Engineer: The target is replication protein RepA from the TACK group, possibly just one domain of it: MRISVISEIYPGQKALLIGIVVQSLENYIIVDDGTGKARVYSDQASKFRPKTPVLVAGMVRSAEEGMREIEAEAVVDVSGISLKDLSEVRVLMAKVYDIEREMMRRDVR

The starting design is a 92-residue minibinder: MSDKEVAKLQAEAFKDFIEILKSLLDYLKALQEDKDSNGKGDKKLEKAKIKFFKKVKEFLKKYSDKLSDDDLQLIKFLYEEVKDRAKRMEKQ

Predicted starting complex, target first:
């Protein structure tokens, strides 16, 4: 399972997403991470209020624009983590990913 | 654990994870530079490798007894990510 951004997830991926709840319903929440919005299905969905920062661990069902859907294994309230620190992890992981991709591309040639 | 104690511990783990990611970046950059210089960066690479794995070892020790607590799910996911990253780098 890998920390990802909503705009870059793909179907069948096991993903960790960090974002803000913008809507909470009986069977799902809508999470916005600044790159996009995802519908996150969870039995616990109604317990998360709007504006709550969350970590979502789950399986990506769909990643089409406007159709990003995730089946959650877990939704974790991360209100104790500053938005700055949450953002920093995403930036650092993006840099790690870029270097790893560049190294792999050079090896394969 | 109280909600306050859970929040504090998870915030601490997240900051520790940030430091691991920083050391991982340094190690990956050193690996890239070593390949570019045909191994002439060996001192820098070895130093970065030691620093990264030391931080990993400290993190895994610090949080190894926190994995069965349902209130600490963030720590569980961070622990698994650190473990996976360390395994990948051991193959380097």
């Amino acid at each position: 399972m890998r920390i990802s951004v909503i705009s870059e997830i793909y179907p069948g991926q096991k993903a960790l997403l960090i974002g803000i709840v913008v809507q909470s319903l009986e069977n799902y929440i809508i999470v916005d991470d600044g790159t996009g919005k995802a519908r996150v299905y969870s039995d616990q969905a109604s317990k998360f209020r709007p504006k709550t920062p969350v970590l979502v661990a789950g399986m990506v069902r769909s990643a089409e624009e406007g159709m990003r859907e995730i089946e959650a294994e877990a939704v974790v309230d991360v209100s104790g983590i500053s938005l700055k620190d949450l953002s920093e992890v995403r930036v650092l992981m993006a840099k790690v990913y870029d270097i790893e991709r560049e190294m792999m591309r050079r090896d394969v040639r | 654990m109280s909600d306050k104690e859970v929040a504090k511990l998870q915030a601490e783990a997240f900051k520790d994870f940030i430091e691991i990611l920083k050391s991982l970046l340094d190690y990956l950059k050193a690996l890239q530079e070593d390949k570019d210089s045909n191994g002439k960066g060996d001192k820098k690479l070895e130093k970065a490798k030691i620093k990264f794995f030391k931080k990993v070892k400290e993190f895994l020790k610090k949080y190894s007894d926190k994995l069965s607590d349902d209130d600490l799910q963030l720590i569980k996911f961070l622990y698994e990510e650190v473990k996976d990253r360390a395994k990948r780098m051991e193959k380097q």

Where do they meet?

Analyst: The binder's first helix lies along the target's helical stretch from D85 to D107, making hydrophobic contacts flanked by salt bridges. Its third helix covers target strand residues L16, L55, A57 and V76, plus loop residues V78 and I81. Every structure and outcome here is a computed prediction, with no affinity measured.

Engineer: What does L25T do in the first helix?

Analyst: Predicted stability stays about the same, so the starting design stands. Leucine rests against target K95 and V96, while the shorter, more polar threonine only grazes them. Close contact here seems dispensable.

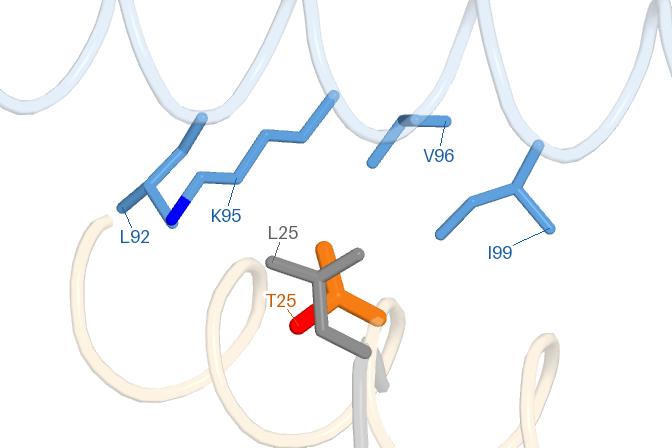
L25T, with the old side chain gray, the new one orange, and target L92, K95, V96 and I99 blue. Each close-up shows one of several predicted models, with close polar atoms joined by dashes; the text counts only contacts that most of the models share.

Engineer: What about F77L with Q92L?

Analyst: Together they are predicted to stabilize the complex, and this candidate becomes the best design so far. In the third helix, L77 keeps phenylalanine's contacts with target L55 and A57 but trades L16 for A74, while binder E81 takes up target L16. Binder loop position 92 loses its faint contact with target M103. Leucine may fit the strand surface better than the bulky ring, but neither swap is tested alone.

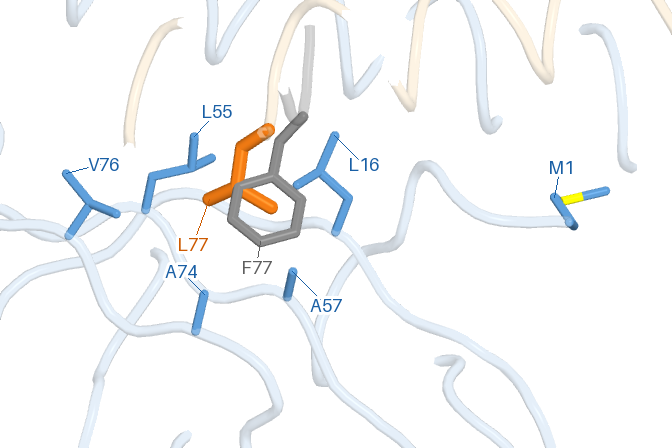
F77L near target L16, L55, A57 and A74.

Engineer: And L31K, in the first helix?

Analyst: It makes little predicted difference and is not kept. Lysine lies against target M103 as leucine does, probably using the hydrocarbon part of its side chain.

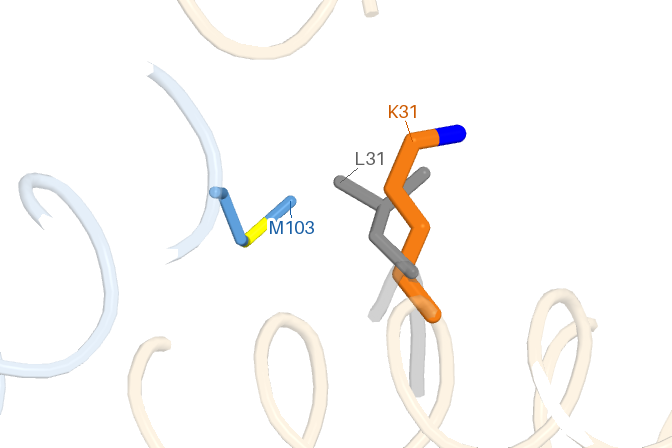
L31K beside target M103.

Engineer: How do D36E and R88M fare?

Analyst: The pair is predicted to be neutral, and neither carries forward. In the first helix, the longer E36 preserves the salt bridge to target R106. In the third, R88 only brushes target M1 and R2, and methionine finds no lasting partner.

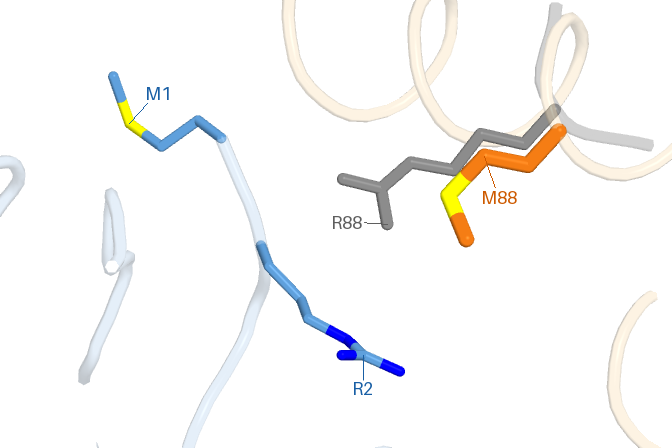
R88M near target M1 and R2.

Engineer: What happens with L77R and R85E in the third helix?

Analyst: This candidate is predicted to destabilize the complex and is dropped. R77 exchanges hydrophobic contact with target L55, A57 and A74 for a salt bridge to E73. E85 pairs with target R2, but places a negative charge near target E100, formerly the partner of binder R85. Lost packing, repulsion or both may outweigh the new salt bridges.

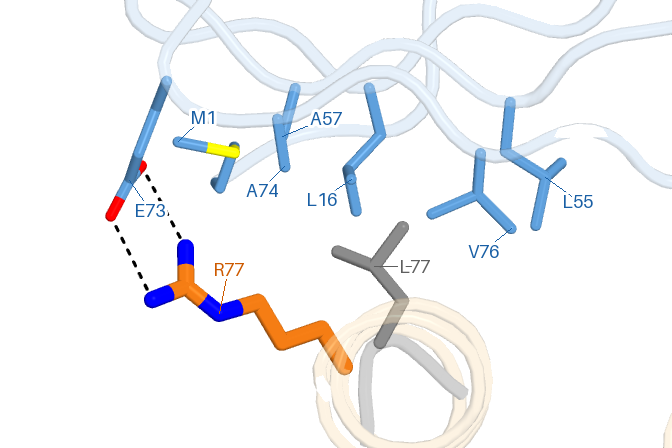
L77R with target L55, A57, E73 and A74.

Engineer: Does Q32A change anything?

Analyst: The complex is predicted to be about as stable, so glutamine stays. From the first helix it reaches target I99 and R106, which alanine only skims. Those contacts apparently contribute little.

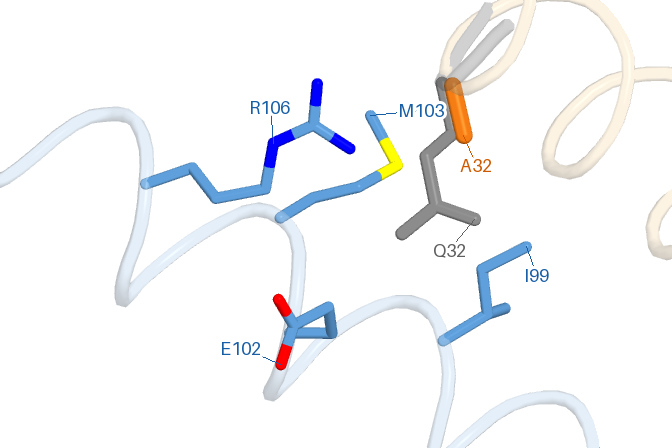
Q32A among target I99, E102, M103 and R106.

Engineer: And K35S, a turn further along?

Analyst: Predicted stability holds level, and the swap is left behind. Lysine has only marginal contact with target D107 in the best design so far, so there may be little to lose. Serine makes no consistent contact, while binder L28 gains target M103.

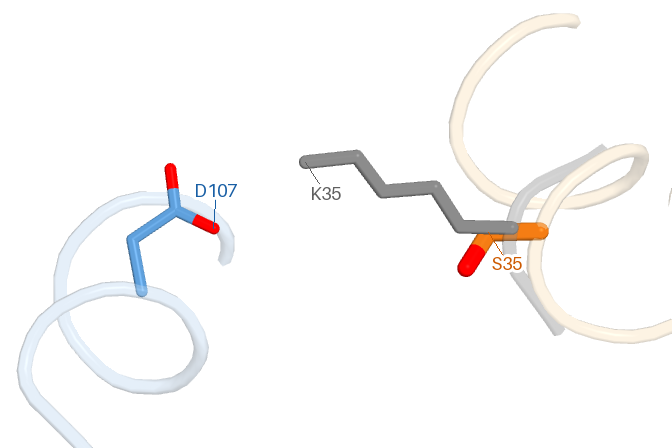
K35S near target D107.

Engineer: What of L25E together with K35R?

Analyst: They are predicted to neither stabilize nor destabilize the complex, and are not adopted. E25 still leans on target K95 but loses V96, while R35 forms a salt bridge with target D107. The effects could cancel, or both could be small.

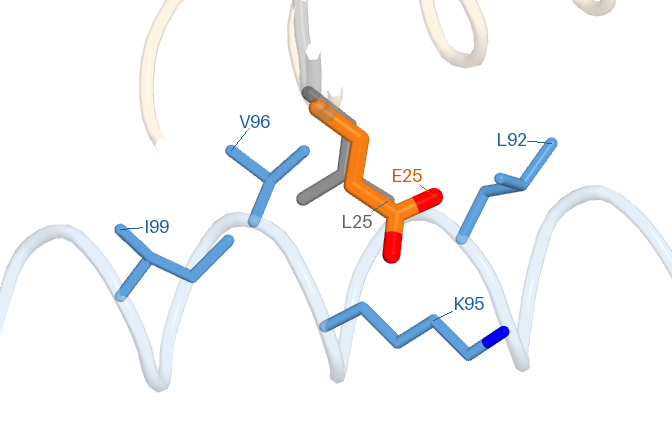
L25E beside target L92, K95, V96 and I99.

Engineer: How about A11L, early in the first helix?

Analyst: It is predicted to destabilize the complex, so alanine remains. Leucine settles against target I81, which alanine hardly reaches, but binder L74 loses its own contact with that residue. The added bulk may compete with packing that the third helix already supplies.

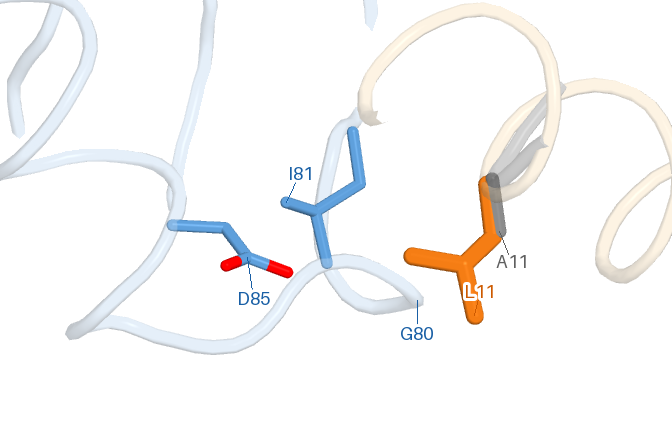
A11L near target G80, I81 and D85.

Engineer: What do K29I and E81M give?

Analyst: No appreciable change is predicted, and neither is kept. I29 meets target I99 just as lysine does. In the third helix, position 81 switches from target L16 to M1. Binder F14 and F17 gain hydrophobic contacts while L74 and L77 lose some, which suggests that packing is merely redistributed.

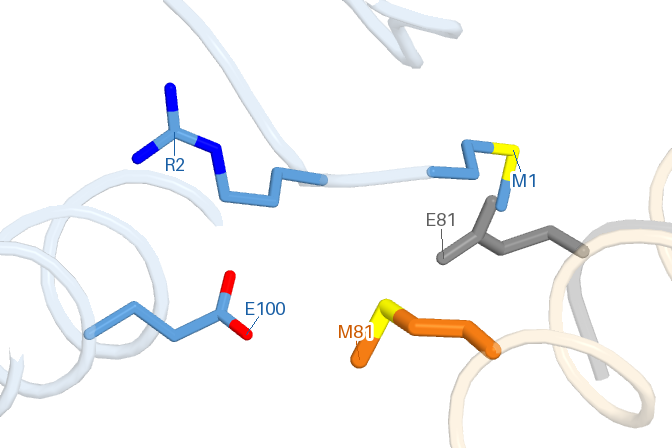
E81M with target M1, R2 and E100, the old binder overlaid on the new pose.

Engineer: And I18L with L77M?

Analyst: These swaps are predicted to destabilize the complex and are discarded. In the first helix, L18 retains isoleucine's contacts with target D85, E88 and V89. M77 keeps target A57 and A74 but exchanges L55 for L16. Binder L74 also moves from target I81 to L55, and binder R85 nears the similarly charged target R2. Shape seems to matter even among hydrophobic residues, though either swap could be responsible.

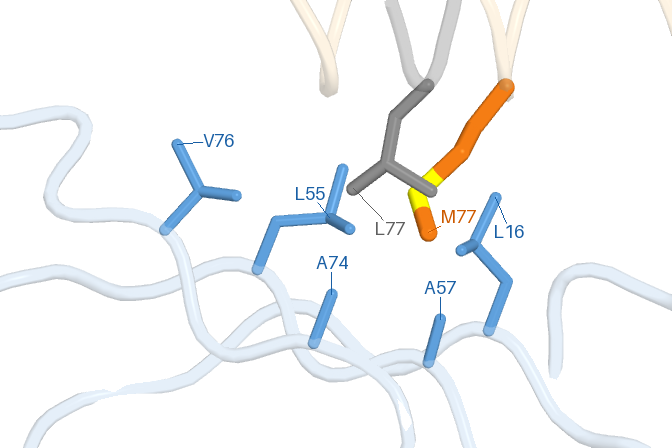
L77M among target L16, L55, A57, A74 and V76.

Engineer: What does L25M do?

Analyst: It leaves predicted stability essentially unchanged, so leucine stays. Methionine keeps target K95 and contacts L92 in place of V96. Along with the threonine and glutamate candidates, this suggests a tolerant position.

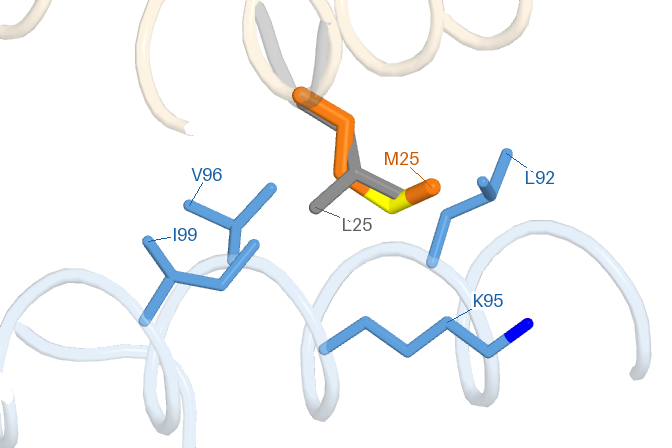
L25M beside target L92, K95, V96 and I99.

Engineer: How about L24I with L78K?

Analyst: The combination is predicted to destabilize the complex severely and is rejected. In the first helix, I24 maintains contact with target V96. In the third, L78 only grazes target L55, whereas lysine reaches target M93 and forms a salt bridge with E100. The binder shifts, with its L74 losing target V78 and I81 and its L77 losing target L55. Accommodating the charge may pull the third helix out of place, although L24I could contribute.

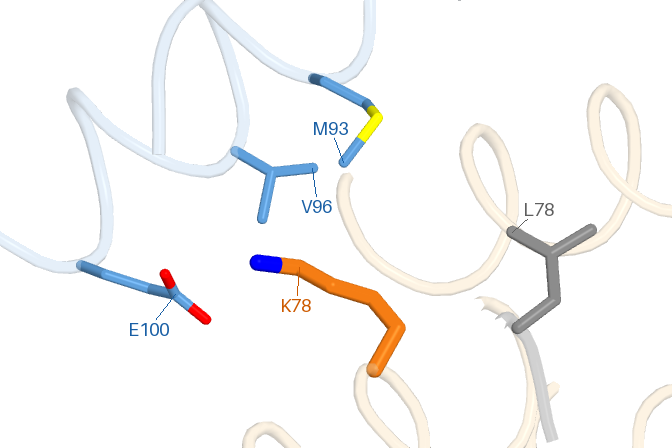
L78K with target M93, V96 and E100, the old binder overlaid on the new pose.

Engineer: What about L21M and L28Y, both in the first helix?

Analyst: The prediction is about even, and neither goes forward. M21 extends from target L92 to I3, M93 and V96. Y28 keeps target I99 and E100, adding M103 and a hydrogen bond to E100. The contacts do not explain why this broader coverage brings no benefit.

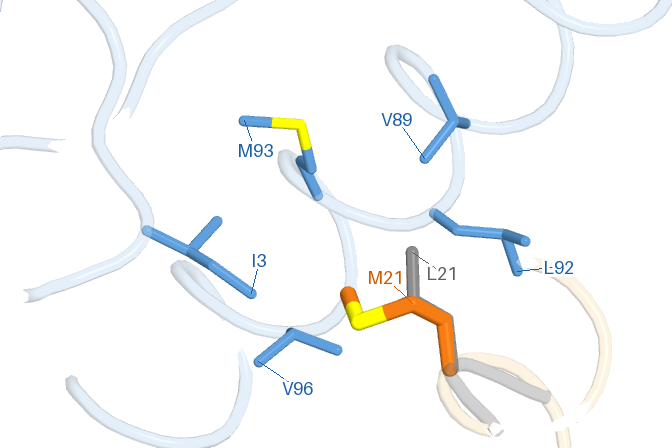
L21M among target I3, V89, L92, M93 and V96.

Engineer: And D84E with R88A, in the third helix?

Analyst: Stability is expected to stay much the same, so both are set aside. Unlike aspartate here, the longer E84 hydrogen-bonds to the backbone of target M1. A88 gives up arginine's faint contact with target M1 and R2, possibly offsetting that gain.

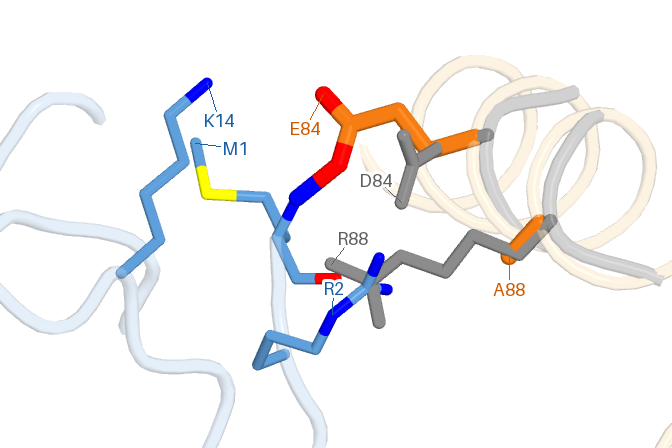
D84E and R88A near target M1, R2 and K14.

Engineer: What does A86Y do in that helix?

Analyst: It is predicted to stabilize the complex, and joins F77L and Q92L in the best design so far. Neither alanine nor tyrosine consistently touches the target. However, binder F17 gains target M1 and V89, and binder L28 gains target M103. The ring may adjust how the binder's helices sit together, but the contacts cannot establish that.

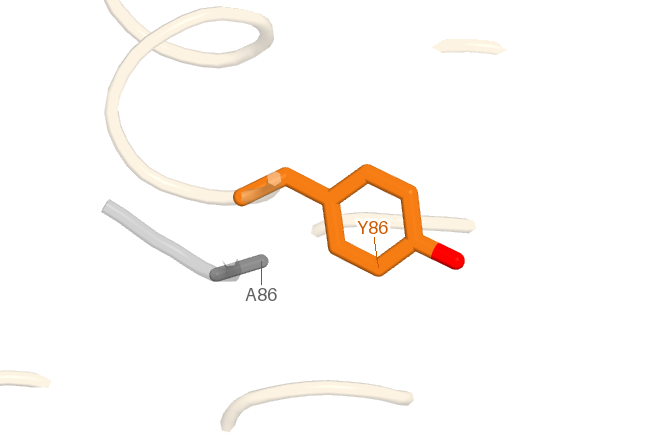
A86Y, with no target residue near enough to show.

Engineer: How do F14L and K22F fare?

Analyst: They are predicted to destabilize the complex greatly, and both are dropped. In the first helix, F14 nestles among target I81, D85, L86 and V89, while K22 pairs with target E88 and lies against L92. The candidate cannot be placed reliably, so its contacts are unknown. A smaller hydrophobic anchor, the missing positive charge or both could be the cause.

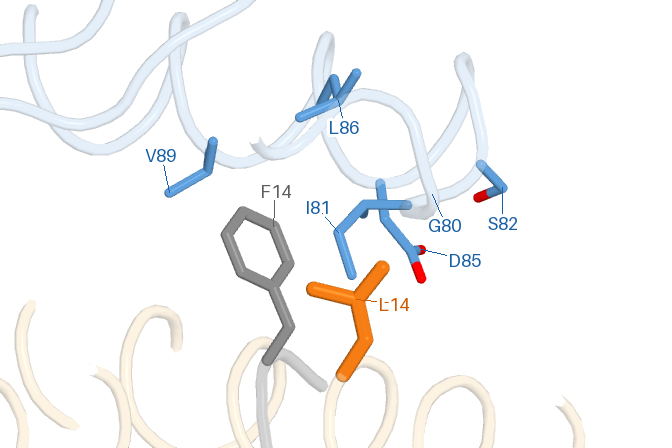
F14L with target I81, D85, L86 and V89, the candidate overlaid on the earlier design's pose.

Engineer: And R88L alone?

Analyst: This swap is predicted to destabilize the complex sharply, so arginine stays. In the best design so far, R88 hydrogen-bonds to the backbone of target M1, despite the nearby positive charge of target R2. Leucine's side chain cannot make that bond and finds no regular partner. The binder moves, its F17, L28 and L74 losing target M1, M103 and I81 respectively. Methionine and alanine are tolerated at position 88 in earlier paired swaps, where arginine lacks this bond, so its importance may depend on the A86Y background.

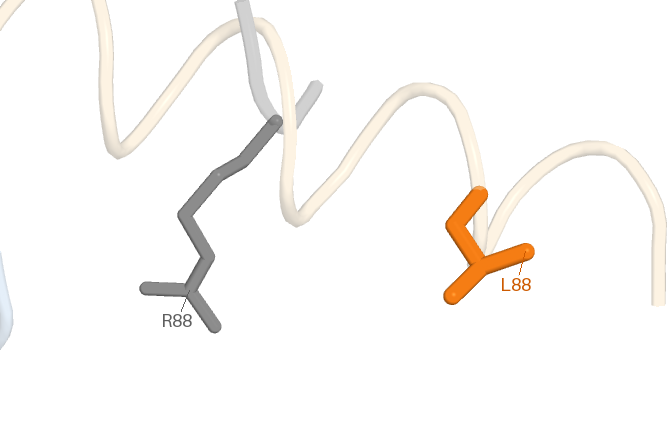
R88L, the old binder overlaid on the new pose, with no target residue near enough to show.

Engineer: Which design is best overall?

Analyst: The one carrying F77L, A86Y and Q92L, which together are predicted to stabilize the complex greatly relative to the start: MSDKEVAKLQAEAFKDFIEILKSLLDYLKALQEDKDSNGKGDKKLEKAKIKFFKKVKEFLKKYSDKLSDDDLQLIKLLYEEVKDRYKRMEKL

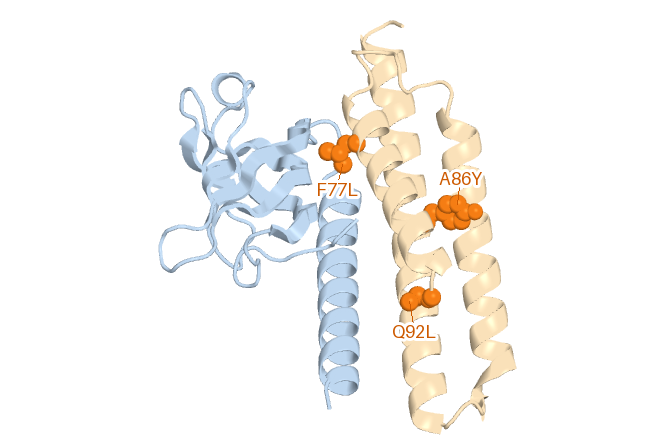
The final complex, with the target pale blue, the binder pale orange and the F77L, A86Y and Q92L side chains as orange spheres.

Engineer: So what does this target want from a binder?

Analyst: The predictions favor a hydrophobic first-helix face, with binder F14, F17, I18, L21, L24 and L28 following the target from I81 to M103. Alongside it, binder K15, K22, K35 and D36 complement the charges of target D85, E88, D107 and R106. Binder positions 25, 31, 32 and 35 appear forgiving.

On the third helix, they favor leucines at 74 and 77 against the target's strands and adjoining loop, R85 opposite target E100, and hydrogen bonds from binder D84, R85 and R88 to the backbone of target M1. Tyrosine at 86 seems to help indirectly.

They disfavor leucine at binder position 11, and at 88 once Y86 is present. Candidates that put a positive charge at 77 or 78, combine I18L with L77M, or replace F14 and K22 also do worse, though paired swaps leave the individual causes open. Extra contacts or salt bridges do not reliably improve predicted stability, and a recurring warning sign is binder L74 losing target I81.